The target is an ArsR family transcriptional regulator from Epsilonproteobacteria.

Target sequence: MDRFLQTSGALYDETRVKILRFLLENGASCVCELQSSLDLGQSRLSRHLKILKDAGFLTSKREGKWIYYDLSKDLDPLQQCALEVIKQLPIDLPNKMKECSI

Starting nanobody, numbered sequentially along the chain: QVQLQESGGGLVQPGGSLRLSCAASGSTYPFLFMGWYRQVPGKERELVATILFSGTTFFADSARGRFTISRGNAKNTVYLQMNNLKPEDTAVYYCWSLDASPSGPPTWGQGTQVTVSS

Nothing here was tested at the bench, so every structure and every effect on binding is a model's prediction.

The first step was Pro106Arg, in the binder's CDR3, and according to the prediction it made the binder far better at holding the target. The starting design could not be placed on the target with any confidence, whereas the variant settled into position with Arg106 hydrogen-bonded to target Gln88. Arginine offers reach and hydrogen-bond donors that proline lacks, though freeing the backbone from the proline ring may also have helped. This design became the incumbent, the best so far and the base for further changes.

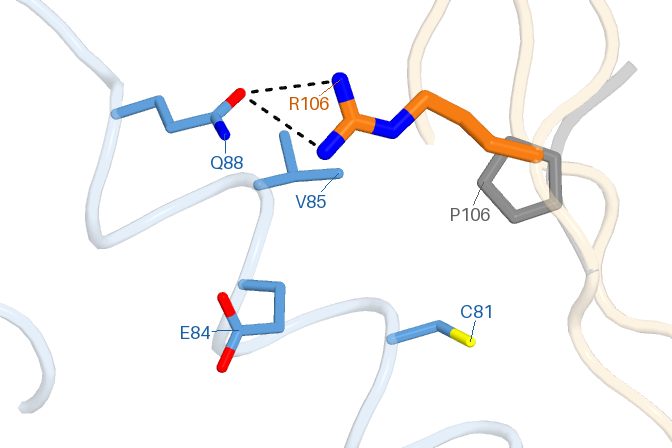
Pro106Arg near target Cys81, Glu84, Val85 and Gln88, with the old side chain gray, the new one orange and the target's residues blue. Throughout, dashed lines are the polar contacts of just the one model drawn; only those that persist from model to model count as bonds in the text.

The second step was Ser54Lys/Gly104Phe, and its predicted effect was a looser hold. In CDR2, Ser54 had rested against target Tyr12 and hydrogen-bonded to its backbone; lysine kept the contact without the bond. In CDR3, Gly104 had grazed target Leu78 and Cys81, but the much larger phenylalanine found no lasting partner. Binder Arg106 traded its bond to Gln88 for a salt bridge with target Glu84, and Ala100 gained target Phe4. Neither change was kept.

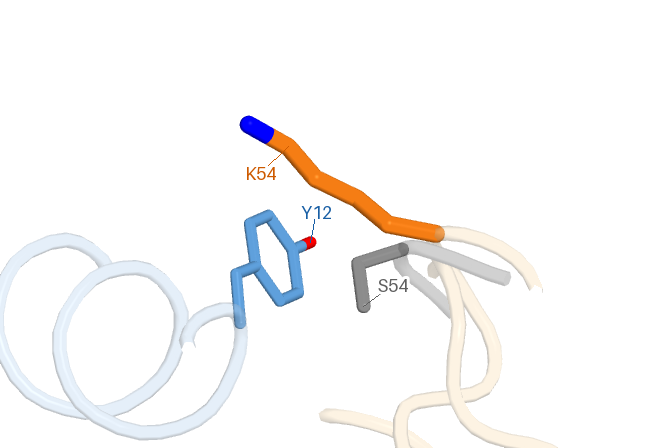
Ser54Lys beside target Tyr12.

As a result of Phe33Tyr/Ser54Glu, predicted affinity fell sharply, and the variant could not be reliably positioned. Phe33, in CDR1, had lain against target Ala82, Val85 and Ile86, a nonpolar helical surface with little to offer a hydroxyl. Glutamate, meanwhile, put a negative charge where serine had bonded to the backbone of target Tyr12. Either could have done the damage, and the incumbent stood.

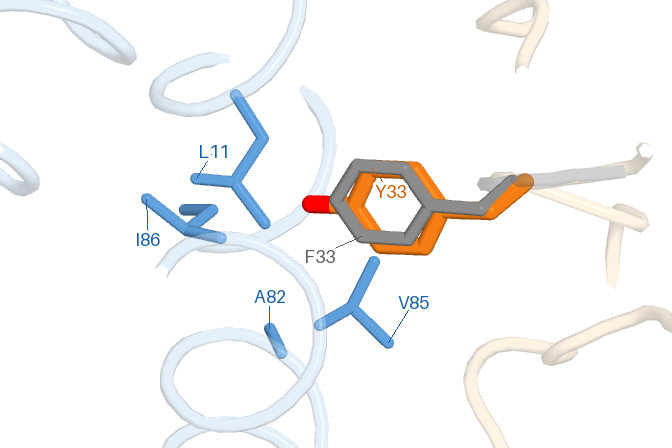
Phe33Tyr, overlaid on the earlier design's pose, with target Leu11, Ala82, Val85 and Ile86.

Following Asp99Ser/Arg106Leu, both in CDR3, the modelled complex showed impaired binding. Position 99 only brushed target Leu78, before and after. Leucine at 106 could not form the hydrogen bond to target Gln88 and merely skimmed Cys81. Elsewhere, binder Pro30, Leu32 and Ala100 gained contacts with target Phe4 or Leu11, while Leu47 lost target Pro90 and Pro102 lost Phe4. The missing bond was a plausible cause, but the two changes could not be separated, and both were dropped.

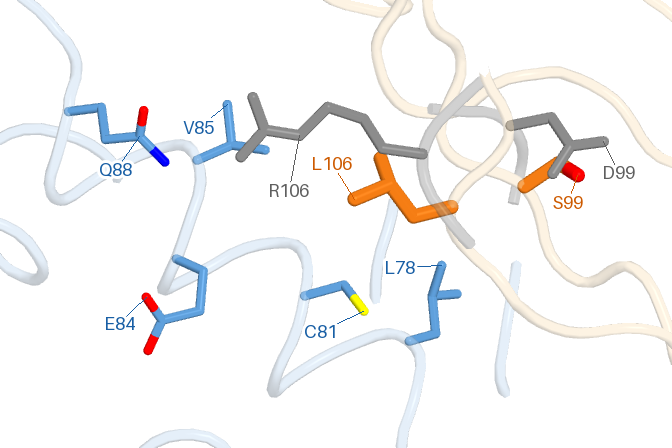
Arg106Leu and Asp99Ser with target Leu78, Cys81, Glu84, Val85 and Gln88.

When the binder took on Arg106Gln alone, its engagement with the target was predicted to be impaired. Glutamine can donate hydrogen bonds, yet it made none to target Gln88 and only glanced off Cys81 and Val85. Binder Phe33 also lost hold of target Ile86. Polarity alone was evidently not enough, which suggested that arginine's length or charge mattered. Arg106 stayed.

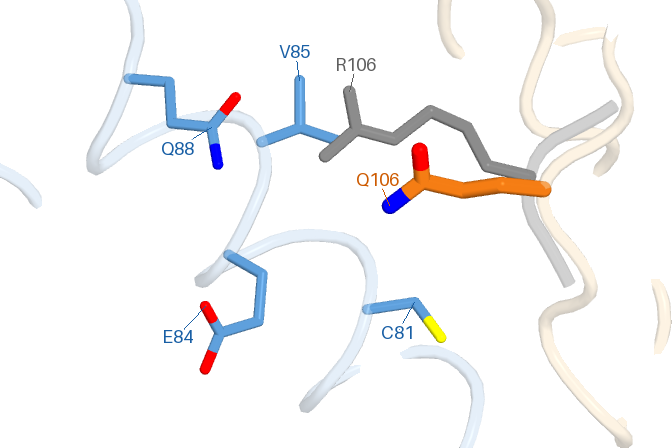
Arg106Gln with target Cys81, Glu84, Val85 and Gln88.

Next came the binder carrying Leu98Ile/Ser101Lys, which in the model fell far short of the incumbent. Leu98, in CDR3, had nestled against target Leu78, Cys81 and Ala82. Isoleucine, which branches closer to the backbone, met Cys81 and Val85 instead, and Lys101 gave up serine's faint touch on Leu78. The binder gained contacts around target Phe4 and Leu11 but lost those from Phe33 to Ile86 and Leu47 to Pro90, along with the Ser54 hydrogen bond. The whole interface seemed to have shifted, and the pair was discarded.

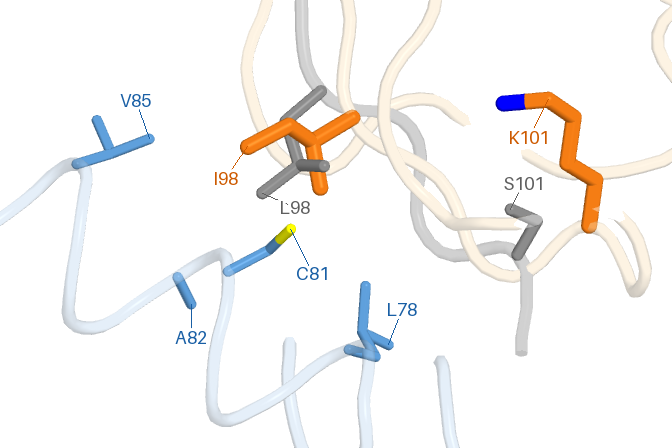
Leu98Ile and Ser101Lys with target Leu78, Cys81, Ala82 and Val85.

According to the prediction, Phe59Asp/Pro102Ile made the binder much worse at holding the target, leaving no dependable binding arrangement. Phe59, in CDR2, had been in marginal contact with target Pro90, and Pro102, in CDR3, had sat against target Phe4. A new charge near the nonpolar Pro90 or the loss of proline's constraint on the loop could each explain the result. The incumbent was retained.

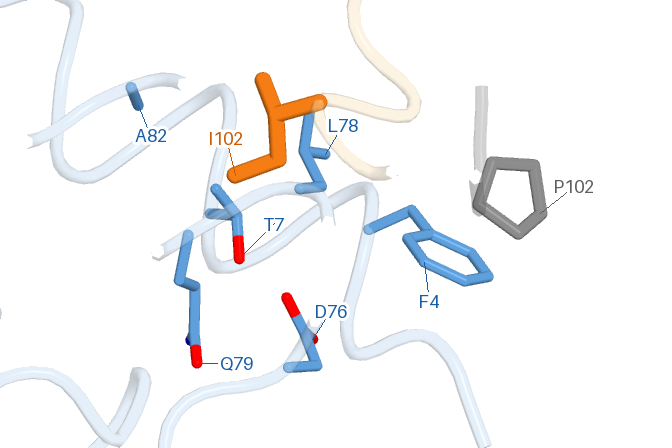
Pro102Ile, overlaid on the earlier design's pose, with target Phe4, Thr7, Asp76, Leu78, Gln79 and Ala82.

The eighth step was Phe53Asn, in CDR2, and its predicted effect was a far looser hold. Phenylalanine had leaned on target Tyr12, and with asparagine the binder had no convincing placement at all. A small polar amide covers an aromatic ring poorly and is costly to take out of water, so the position probably needed hydrophobic surface. The change was rejected.

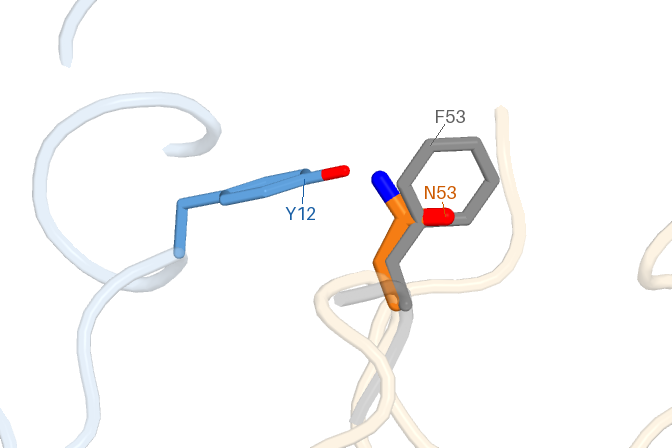
Phe53Asn, overlaid on the earlier design's pose, beside target Tyr12.

As a result of Phe53Ile, predicted affinity increased. Isoleucine kept the contact with target Tyr12, and the neighboring binder Leu52 now reached target Val17, although Ser54 lost its backbone hydrogen bond. Position 53 therefore did not require an aromatic ring, and a more compact hydrophobe may have let CDR2 seat more closely. This variant became the incumbent.

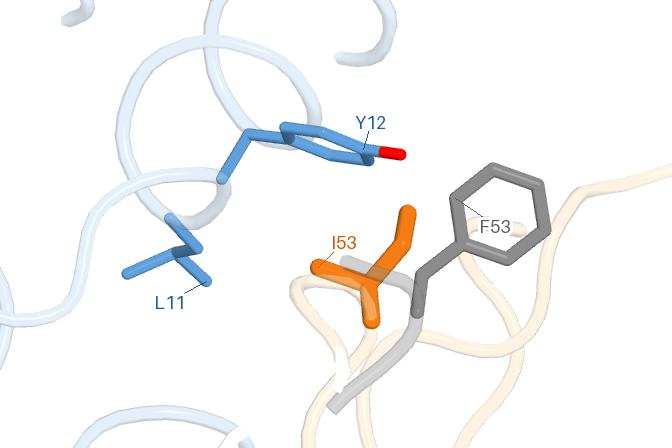
Phe53Ile with target Leu11 and Tyr12.

Following Ser101Gly/Pro105Arg, the modelled complex showed improved binding. Both CDR3 positions remained peripheral: Gly101 added a light touch on target Phe4 to serine's on Leu78, and Arg105 grazed target Cys81 just as proline had. These contacts did not explain the gain, which may have come from greater freedom in the loop. Both changes were carried forward.

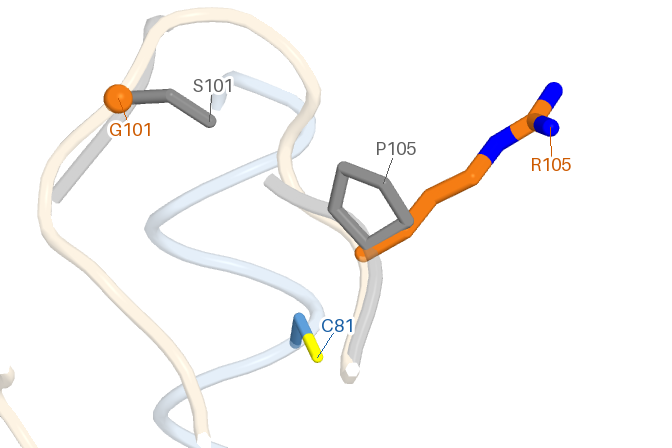
Ser101Gly and Pro105Arg, with target Cys81.

With Leu32Trp/Leu98Val, the binder's engagement was predicted to be severely impaired, and its position on the target became uncertain. Leu32, in CDR1, had fitted among target Ser8, Leu11 and Leu78, while Leu98 had covered Leu78, Cys81 and Ala82. Tryptophan may have been too bulky for the first site, or valine too short for the second. Both leucines stayed, and the step suggested that hydrophobic residues here also need the proper shape.

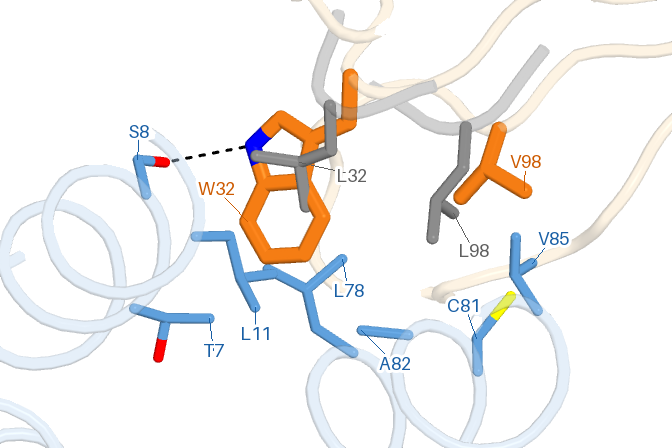
Leu32Trp and Leu98Val with target Thr7, Ser8, Leu11, Leu78, Cys81, Ala82 and Val85.

The binder carrying Thr56Tyr/Phe59Tyr, both in CDR2, roughly matched the incumbent in predicted binding. Tyr56 lay against target Glu14 as threonine had, and Tyr59 stayed at the fringe of target Pro90. Binder Phe33 gained target Leu11, Leu52 gained Glu14, and Ser54 recovered its bond to the Tyr12 backbone, all without net benefit. The two positions seemed to have room to spare, but the changes were not adopted.

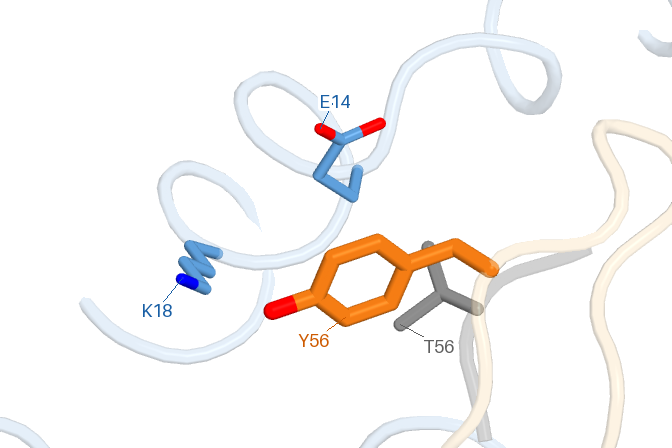
Thr56Tyr with target Glu14 and Lys18.

According to the prediction, Thr56Tyr/Pro102Tyr made the binder far worse at holding the target. This time Tyr56 made no consistent contact, and position 102 left target Phe4 for Pro77. Because Tyr56 had been tolerated in the previous pairing, suspicion fell on the loss of Pro102, although that change was not tested alone. The incumbent remained.

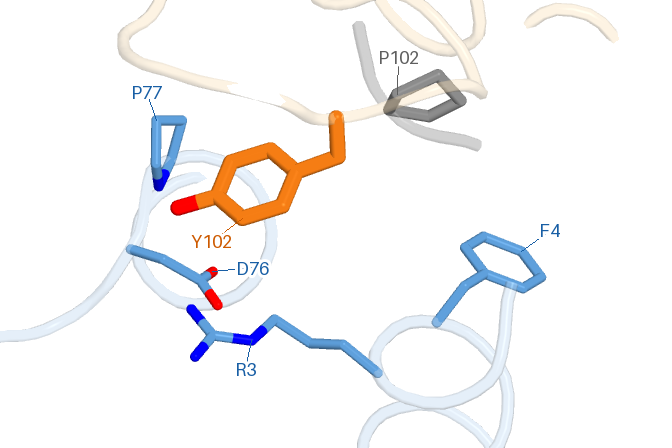
Pro102Tyr with target Arg3, Phe4, Asp76 and Pro77.

The fourteenth step was Pro30Ile/Asp99Thr, and the predicted hold was looser. In CDR1, Ile30 added a slight touch on target Leu5 to the one proline had made on Ser8, while Thr99 brushed target Leu78 as aspartate had. So little moved that the contacts gave no explanation, though either original residue might have been supporting its loop's shape. Neither change was kept.

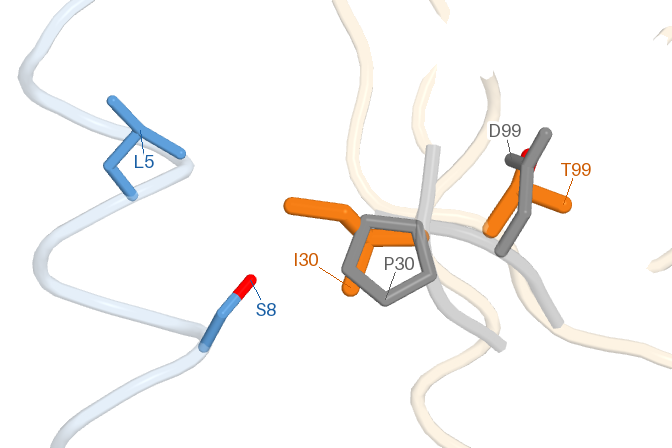
Pro30Ile and Asp99Thr, with target Leu5 and Ser8.

With Phe58Ala/Phe59Met, predicted affinity held about level. Phe58, in CDR2, had spanned the target loop of Leu89, Pro90 and Ile91, whereas alanine reached only Pro90; Met59 remained marginal. Binder Leu52 picked up target Leu89 and Ile53 picked up Leu11, perhaps making up for the missing ring. A residue with several contacts was thus not necessarily indispensable. The incumbent was left as it was.

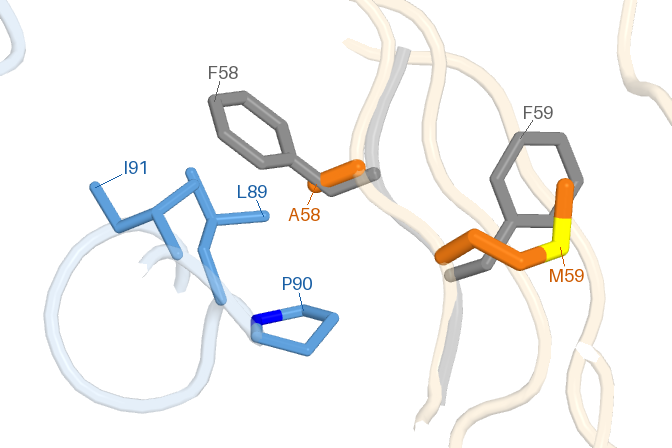
Phe58Ala and Phe59Met with target Leu89, Pro90 and Ile91.

Following Ser54Gly/Gly101Ala, the modelled complex showed improved binding. The changed residues themselves touched less: Gly54 only skimmed target Tyr12, where serine had pressed against it, and Ala101 kept a faint contact with target Leu78 but none with Phe4. The gains lay elsewhere, as binder Phe33 reached target Leu11, the framework residue Leu47 reached Leu89, and Ile53 reached Ser8. Glycine may have let the hydrophobic residues settle in, but the credit belonged to the pair, which became the incumbent.

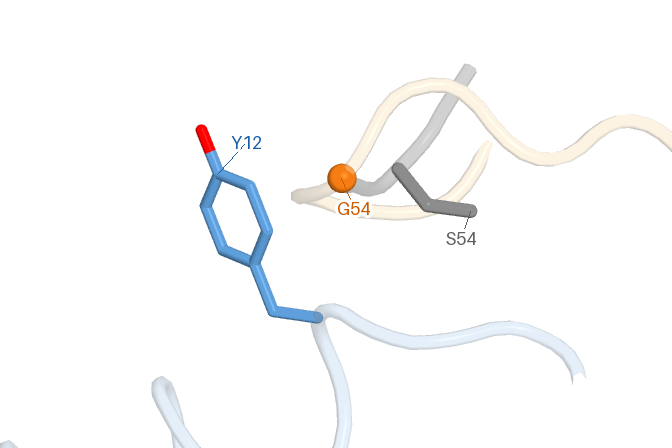
Ser54Gly beside target Tyr12.

When the binder took on Gly54Ser/Asp99Thr, its engagement was predicted to be impaired. Serine returned to target Tyr12, and the three contacts just gained by binder Phe33, Leu47 and Ile53 all disappeared. That reversal suggested they depended on glycine at 54. Thr99 still only grazed target Leu78, but it had appeared in an earlier losing pair and could have shared the blame. Gly54 and Asp99 stayed.

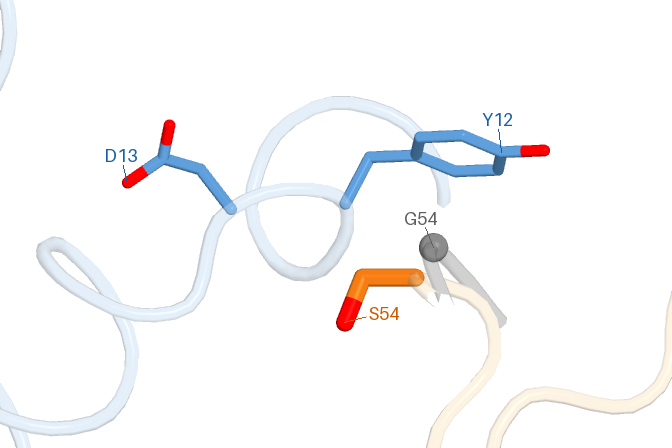
Gly54Ser with target Tyr12 and Asp13.

The binder carrying Ile53Pro underperformed the incumbent in predicted binding. Isoleucine had by now been touching target Ser8, Leu11 and Tyr12, and proline retained only Tyr12, while binder Leu52 lost target Val17. Proline is nonpolar, but its ring projects less and restricts the backbone, which probably kept CDR2 from covering the helix. Ile53 was retained.

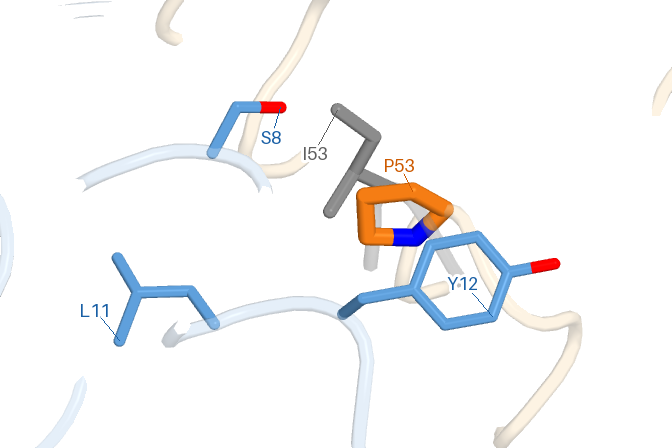
Ile53Pro with target Ser8, Leu11 and Tyr12.

According to the prediction, Phe33Tyr on its own made the binder far worse at holding the target, and no trustworthy placement remained. Phe33 had been surrounded by target Leu11, Ala82, Val85 and Ile86. One added hydroxyl was enough to undo the complex, presumably because this nonpolar pocket offered it neither space nor a hydrogen-bond partner. The same change may well have accounted for the loss in the third step. It was rejected.

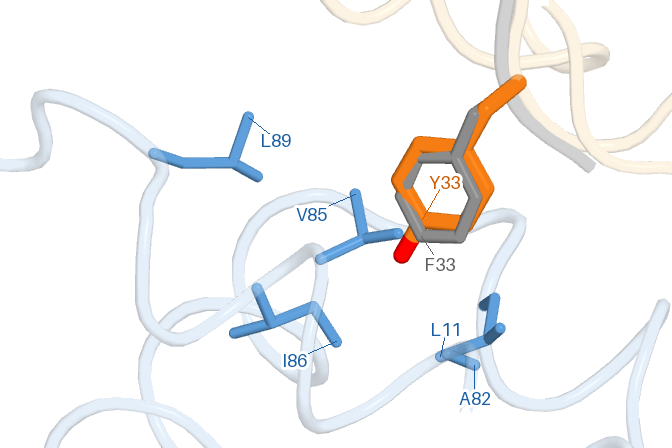
Phe33Tyr, overlaid on the earlier design's pose, with target Leu11, Ala82, Val85, Ile86 and Leu89.

The best design overall was the one from the sixteenth step, which differed from the start by Phe53Ile/Ser54Gly/Ser101Ala/Pro105Arg/Pro106Arg. It was predicted to bind far better than the starting nanobody, through a confidently modelled interface.

Final sequence: QVQLQESGGGLVQPGGSLRLSCAASGSTYPFLFMGWYRQVPGKERELVATILIGGTTFFADSARGRFTISRGNAKNTVYLQMNNLKPEDTAVYYCWSLDAAPSGRRTWGQGTQVTVSS

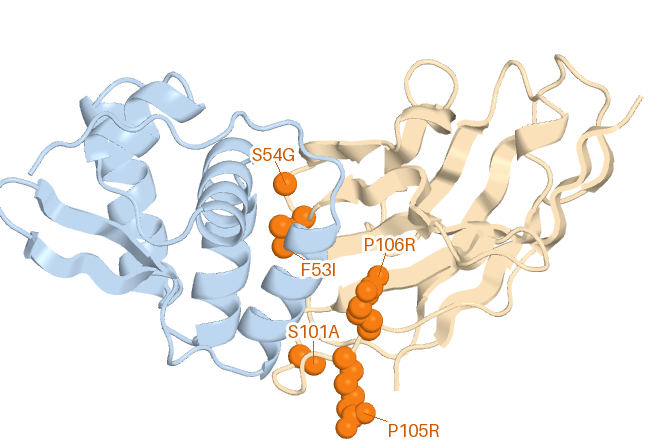
The whole final complex, with the target pale blue, the binder pale orange and the side chains that differ from the start as orange spheres.

Taken together, the predictions favored a binder that covered the target's largely hydrophobic helical surface with closely fitted nonpolar side chains. The clearest preferences were phenylalanine at binder position 33, against target Leu11, Ala82, Val85 and Ile86, and isoleucine at 53, against Ser8, Leu11 and Tyr12. Arginine was preferred at 106, where it first bonded to target Gln88 and in the final model lay along Val85. Evidence from paired changes also supported Leu32 and Leu98 around target Leu78, Pro102 in CDR3, and small residues at 54 and 101. Binder Tyr29, Pro30 and Ala100 covered target Phe4, Trp96 met Val85, and Leu47, Thr50 and Phe58 met the loop beginning at Leu89, though positions 56, 58 and 59 allowed some variation.

The predictions disfavored a hydroxyl on the ring at binder position 33, asparagine or proline at 53, and glutamine at 106. Less certainly, they argued against reshaping either leucine, replacing Asp99 or Pro102, and putting long charged side chains at 54 or 101.